The target is a DUF721 domain-containing protein from Bacteroidota.

Target sequence: MRRKNTQRLAEVLDEVLKNQQLRGKLNETAAIRLWPEVVGKALAEHTDNLYFKHSVLHVHVKSAIIRNELMLIRPQLLKRLNEKIGSQAVKNIMLH

Starting nanobody, numbered sequentially along the chain: EVQLVESGGGLVQAGGSLRLSCVASGIDIDEFAMAWYRQPPGNERDWVATIFEEDTIYADSVKGRFTVSRDNAKNTLYLQMNSLEPEDTATYYCWDINHEIWGQGTLVTVSS

Structure prediction before any mutation:
């Protein structure tokens, strides 16, 4: 009885941890997928090499003037992106 | 197709005011961020202000004197310039970040 309950608890904890890792990956994918909706499709074509690292969305922007403008509005971009994801998955946006 | 047309520039005395207009066609001015830039004679284009959603961000040199607003029904972006100084003399441009489109510019001359 006790050995069975201990095994059951370990199985539940494993499932919880696996679900948290899956949610993390889904949030990372959502952040990248939703970027064009945040900035618009035309601007999204000037941004590329999007990747997620340590809760930061990395975006490569070839145009210096566009990169500078996105830096100015970065707090609003972050807010809109997390609103569209439905969670605070993105802690910052880094523009390269 | 996409066009931005600035107007409202002119000659004004120091301490005066002007309101610039930027009429857009082919895009909606509330689609993404819009900006004002200016180019003083013989100098590089300088950033003035950016509007995105309900937030407006200003260069330190114009903060408190310039105000950006828009009229979505007229698809028009405005720059209200108060307490103008000779250093504000420049050709003013509106800029659509999303499509990288510049207007033709409108000249503002502030005499001392």

Every structure and every change in binding described here is a prediction, not a measurement.

Problem 1. In the binder's CDR3, I97 rests against target L43, I66 and E69. What does the mutation I97L do?

Solution. Predicted affinity is essentially unchanged, so the starting design remains the template, the design on which the next step builds. Leucine meets the same three residues, probably because it matches isoleucine in size and hydrophobicity.

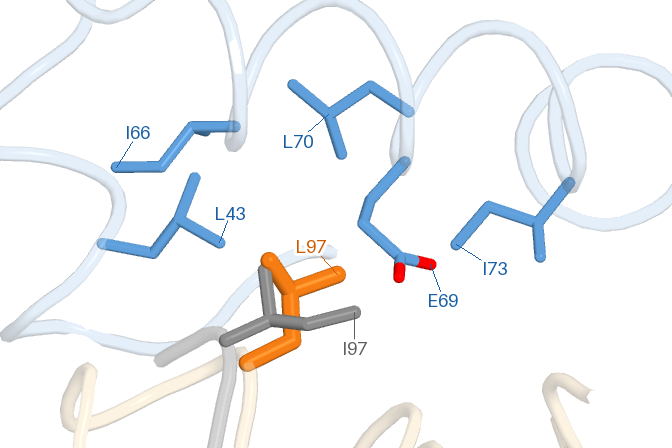
I97L beside target L43, I66 and E69, with the old side chain gray, the new one orange and target residues blue. Each close-up shows one of several predicted models, with close polar atoms joined by dashes; a bond that most other predictions lack is treated as absent in the text.

Problem 2. Binder I57, in CDR2, touches target L72, while binder I97 meets target L43, I66 and E69. How does I57Y/I97L fare?

Solution. It performs about as well as the template in silico and is not kept. Y57 additionally reaches target I73, but binder F52 loses target L77, and binder N98 shifts its hydrogen bond from the backbone of target L43 to that of V39. The gains and losses may cancel.

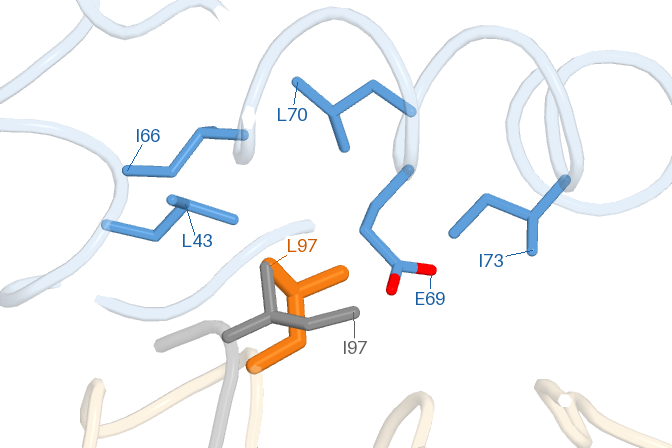
The I97L mutation among target L43, I66, E69 and I73.

Problem 3. Binder A35 in CDR1 only grazes target E69, and W95 in CDR3 lies against target I65, I66 and E69. What follows from A35R/W95Y?

Solution. The modelled interface deteriorates sharply, and the template stands. The variant cannot be placed reliably on the target, so its contacts are unknown. A long arginine may crowd the interface, or tyrosine may cover less surface than tryptophan.

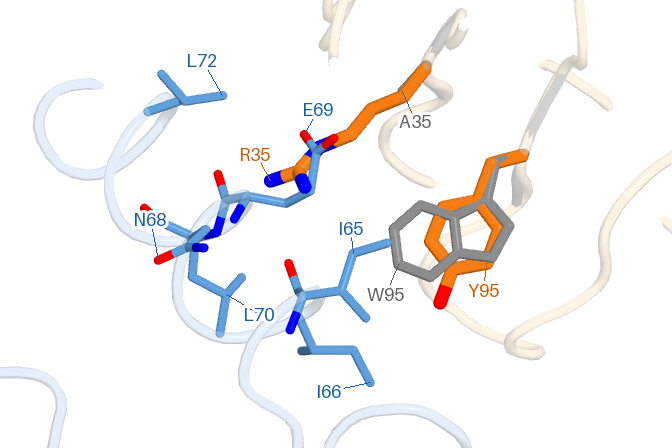
A35R/W95Y laid onto the template's pose, near target I65, I66 and E69.

Problem 4. N98 in the binder's CDR3 hydrogen-bonds to the backbone of target L43. What is the effect of N98F?

Solution. The variant is predicted to bind worse and is set aside. No dependable binding arrangement emerges, so it is only a guess that the bulky nonpolar ring fits this spot less well than a small amide.

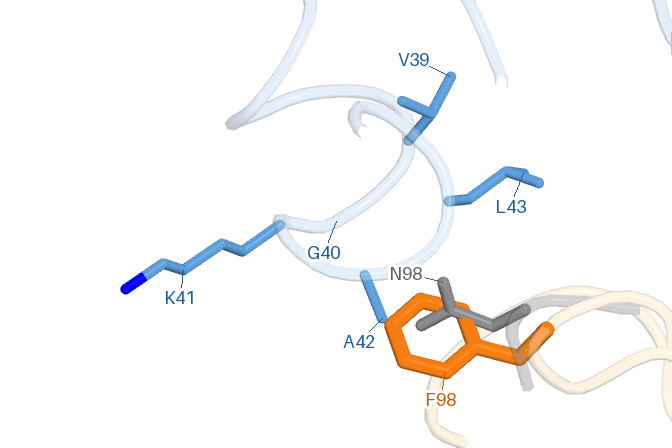
N98F next to the target stretch from V39 to L43.

Problem 5. Binder F32 in CDR1 nestles among target V39, L43, L70, I73 and L77, and binder I97 contacts target L43, I66 and E69. How does F32N/I97L compare with the template?

Solution. Predicted affinity decreases, and neither mutation is retained. The variant's position on the target is uncertain. Since I97L alone is neutral, the likelier cause is F32N, which offers a small polar group to a hydrophobic patch.

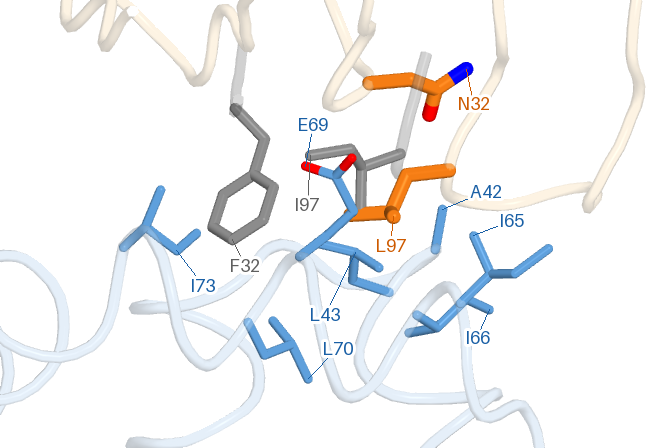
F32N/I97L with target residues including L43, L70 and I73.

Problem 6. In CDR2, binder F52 leans on target I73, Q76 and L77, while binder I97 still meets target L43, I66 and E69. What happens with F52Y/I97V?

Solution. The pair underperforms by a wide margin in silico and is dropped. There is no trustworthy model of its contacts. The added hydroxyl may be awkward to bury, or the shorter valine may leave a gap; this step cannot separate the two.

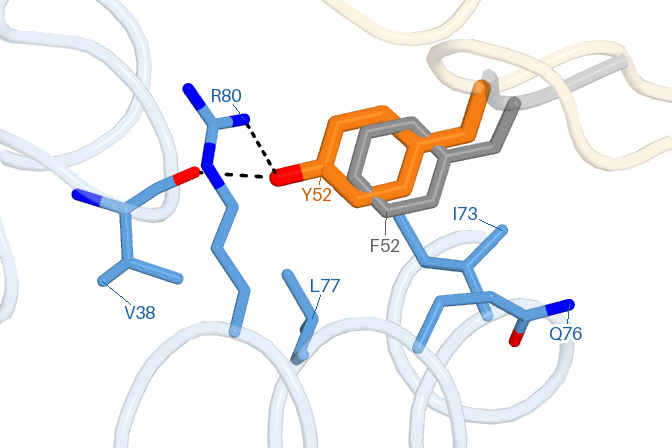
F52Y beside target I73, Q76, L77 and R80.

Problem 7. Binder E100 in CDR3 hydrogen-bonds to target H46 and lies against both it and target I66. What does E100V do?

Solution. The mutation is predicted to boost binding greatly, and this variant becomes the template. V100 gives up the hydrogen bond and sits against target L43 and H46. Elsewhere, the backbone of binder E31 gains a hydrogen bond to target R80, and binder A33 meets target I73, while binder F32, F52 and D55 lose packing against target L70, L77 and Q76, respectively. The largely hydrophobic surroundings of position 100 probably suit a nonpolar side chain better than a carboxylate, which is costly to remove from water.

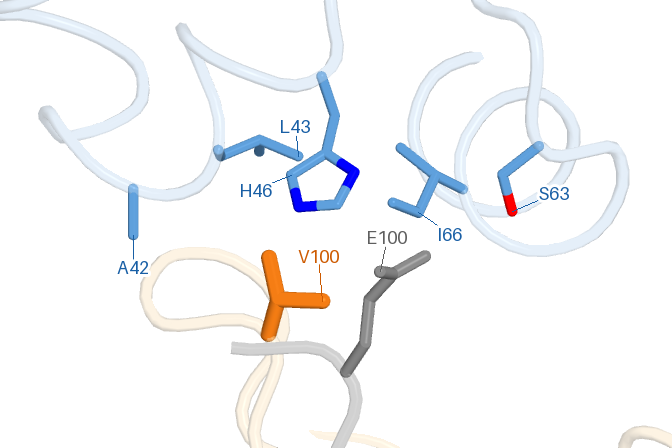
E100V near target A42, L43, H46 and I66.

Problem 8. Binder A33 in CDR1 now touches target I73, and binder F52 lies along target I73, Q76 and R80. What comes of A33Y/F52Y?

Solution. Predicted affinity decreases steeply, so the E100V template stays. No convincing complex is obtained. Alanine already reaches the target, so a ring at 33 may not fit, but F52Y, shared with step 6, is also a suspect.

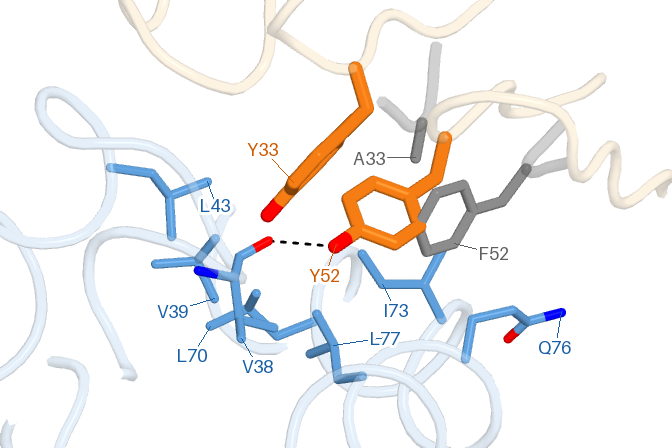
A33Y/F52Y with target residues including V39, I73, Q76 and L77.

Problem 9. Target R80 forms a hydrogen bond with the backbone of binder E31 in CDR1 and a salt bridge with binder E53 in CDR2. How does E31D/E53S perform?

Solution. It is predicted to bind far worse and is discarded. D31 preserves the backbone bond, whereas the short, uncharged S53 hardly reaches target R80. Losing the salt bridge is the most plausible explanation, although neither mutation is tested alone.

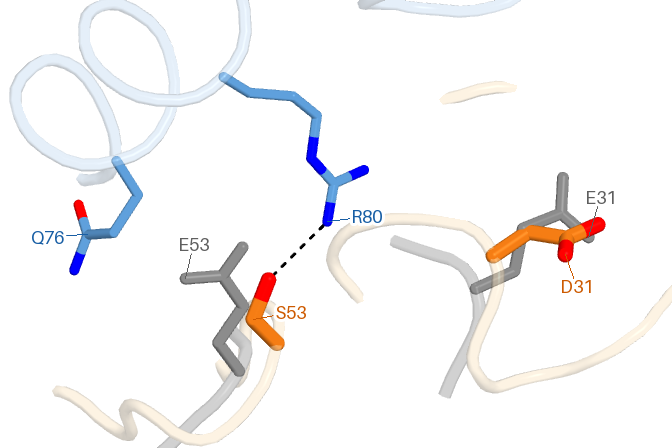
E31D/E53S beside target Q76 and R80.

Problem 10. Binder A33 and F52 both contact target I73, and F52 also meets target Q76 and R80. What is the result of A33Y/F52L?

Solution. The modelled interface deteriorates severely, leaving the template unchanged. The binder's placement is too uncertain to interpret. Crowding by Y33 could contribute, as in step 8, and so could the loss of the flat ring at 52.

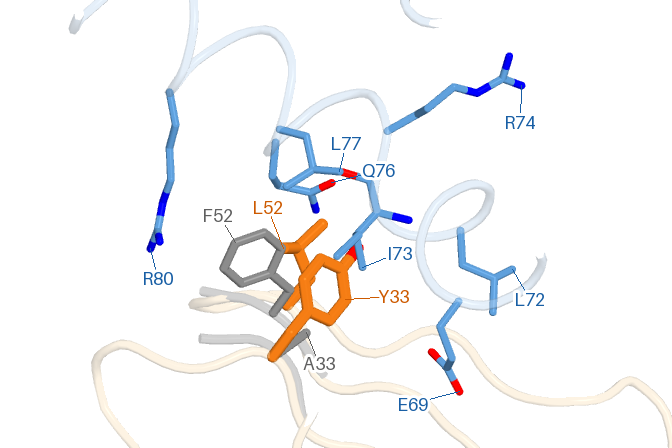
A33Y/F52L laid onto the template's pose, near target I73, Q76 and R80.

Problem 11. In the E100V template, binder N98 and target L43 share a backbone-to-backbone hydrogen bond. What does N98F do in this setting?

Solution. It is again predicted to diminish binding and is not adopted. F98 keeps the backbone bond and reaches target V39 and I73, but binder F32 loses those same two residues, and the bond from binder E31 to target R80 disappears. The new ring seems to compete with F32 for surface that is already covered.

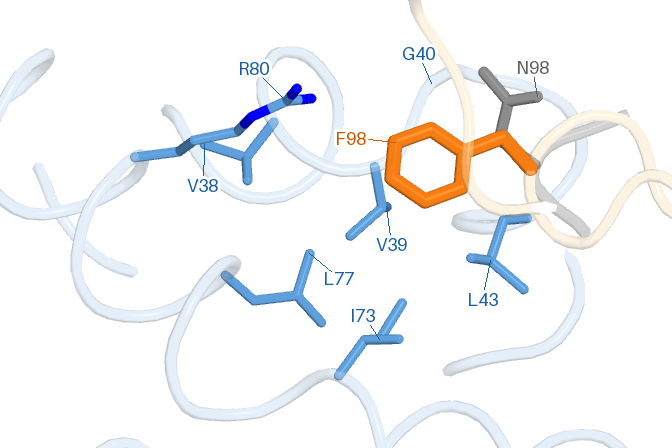
N98F among target V39, L43 and I73.

Problem 12. Binder F32 covers target V39, I73 and L77, and binder A35 just brushes target E69. How does F32L/A35G turn out?

Solution. This variant underperforms heavily in silico, and the template is retained. Its contacts cannot be read with confidence. Together with step 5, the result suggests that the patch favors phenylalanine at 32, though glycine at 35 could also loosen the binder's fold.

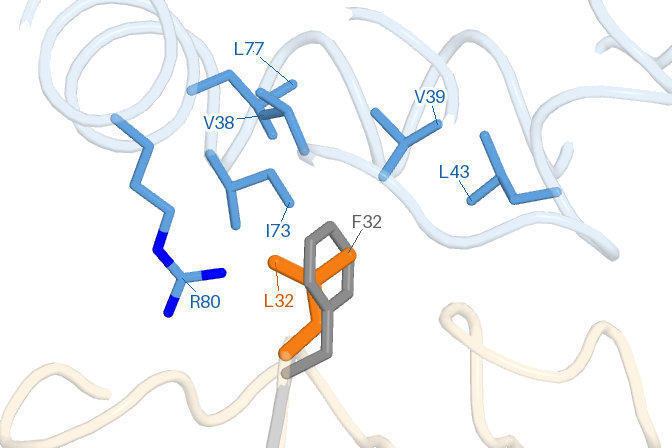
F32L facing target V39, I73 and L77.

Problem 13. Binder F52 rests on target I73, Q76 and R80. What does F52Y do by itself?

Solution. Predicted affinity decreases dramatically, so F52 stays. No reliable structure shows why, but the only chemical difference is a hydroxyl, which may lack room or a hydrogen-bond partner. This mutation could therefore account for the losses in steps 6 and 8 without help from its companions.

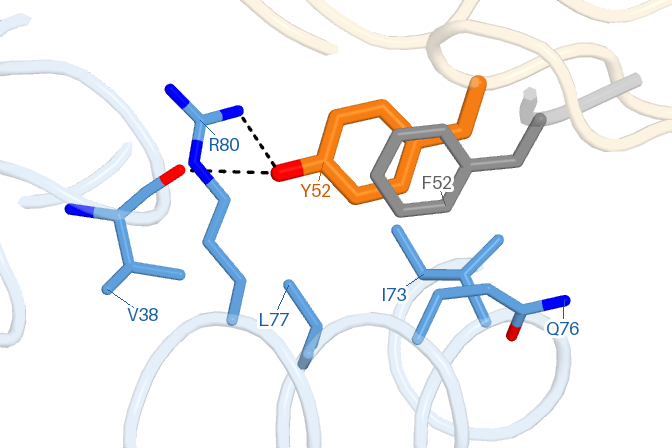
F52Y with target V38, I73, Q76, L77 and R80.

Problem 14. In the current template, binder I57 touches target L72, and binder I97 touches only target E69. What is the effect of I57Y/I97L here?

Solution. The modelled interface improves, and both mutations join E100V in the template. Y57 stays against target L72 and adds hydrogen bonds to that residue's backbone and to target Q76, while L97 reaches target L43 as well as E69. Either mutation may contribute. The same pair is neutral in step 2, which suggests that E100V changes how the binder sits enough to make it useful.

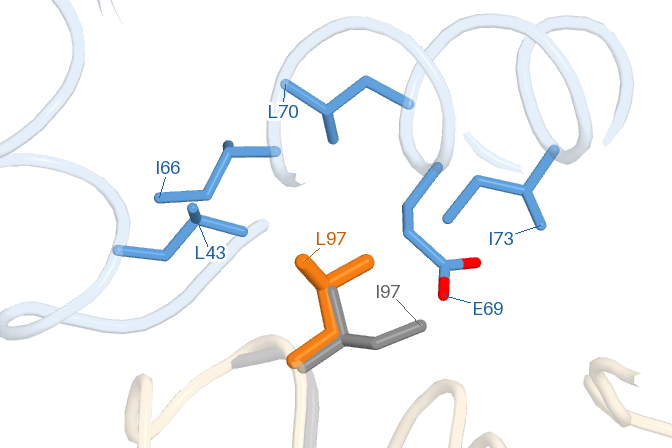
I97L surrounded by target L43, I66, E69, L70 and I73.

Problem 15. Binder Y57 lies on target L72 and hydrogen-bonds to its backbone and to target Q76, while binder L97 meets target L43 and E69. What follows from Y57L/L97Y?

Solution. The variant is predicted to bind much worse and is not carried forward. It has no well-defined position on the target. Leucine cannot make tyrosine's side-chain hydrogen bonds, and a ring at 97 may be too large for a space that accepts isoleucine or leucine; either could explain the loss.

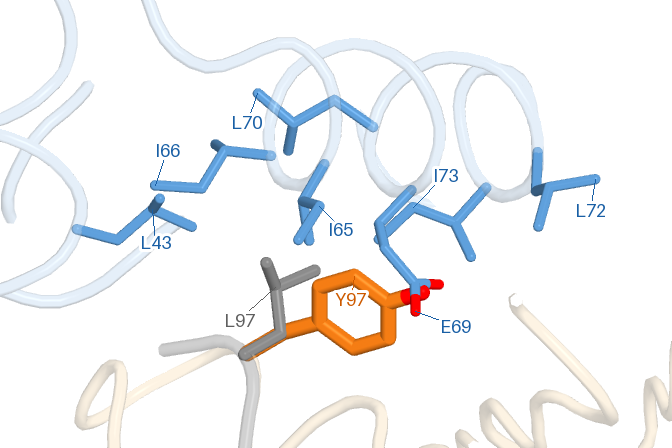
L97Y laid onto the template's pose, near target L43, I66 and E69.

Problem 16. Binder N98 shares a backbone hydrogen bond with target L43, and binder V100 now contacts target L43, H46 and I66. How does N98Y/V100Y compare?

Solution. It outperforms the template in silico and replaces it. Y98 trades the old bond for one to the backbone of target E37 and lies against target V39 and G40. Y100 keeps valine's partners and adds target A42. Binder T50 gains packing against target E69, while binder A33, L97 and W102 lose target I73, L43 and I65, respectively.

Unlike phenylalanine at 98, tyrosine has a hydroxyl that might anchor its ring clear of binder F32. The broader side chain at 100 could equally supply the gain, since neither mutation is isolated.

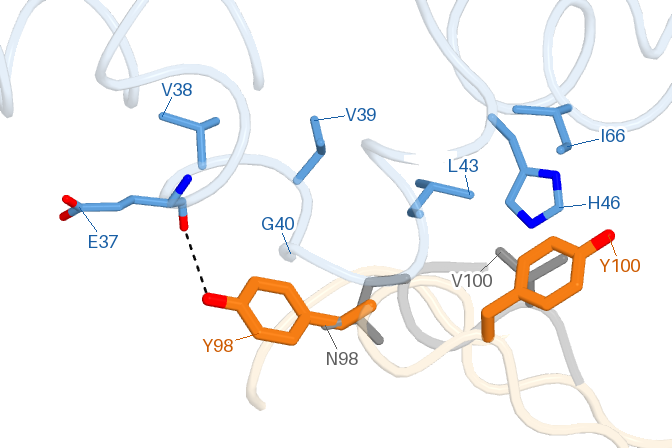
N98Y/V100Y beside target E37, V39, G40, L43, H46 and I66.

The best design overall carries I57Y/I97L/N98Y/E100Y and is predicted to bind far better than the starting nanobody, with a confidently modelled interface.

Final sequence: EVQLVESGGGLVQAGGSLRLSCVASGIDIDEFAMAWYRQPPGNERDWVATIFEEDTYYADSVKGRFTVSRDNAKNTLYLQMNSLEPEDTATYYCWDLYHYIWGQGTLVTVSS

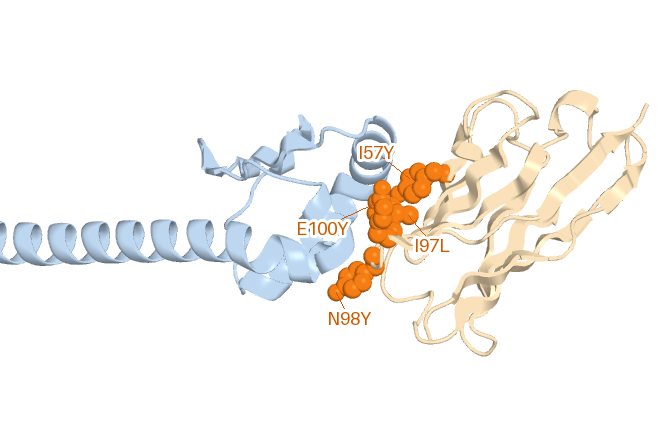
The whole final complex, with the target pale blue, the binder pale orange and the side chains that differ from the start as orange spheres.

Against this target, the predictions favor a binder that covers a hydrophobic helical surface with aromatic and aliphatic side chains while pairing with the polar groups among them. The clearest gain comes from replacing the glutamate at binder position 100, near target L43, H46 and I66, with an uncharged side chain that can pack there: valine alone, or tyrosine together with Y98. Once that charge is gone, Y57 paired with L97 is also favored, and the tyrosines at 57 and 98 both find target backbone groups to hydrogen-bond with.

The predictions also favor keeping binder F32 against target V39, I73 and L77, binder F52 against target I73, Q76 and R80, and an acidic residue at binder 53 opposite target R80. Binder Y37, T50 and W95 surround target E69, and binder W47 covers target L72, though none of these four is tested individually.

The binder mutations most clearly disfavored are F52Y and N98F. Smaller residues at 32, leucine at 52 or 57, serine at 53, tyrosine at 33, 95 or 97, and arginine or glycine at 35 also warrant caution, but their predicted losses come only from paired mutations.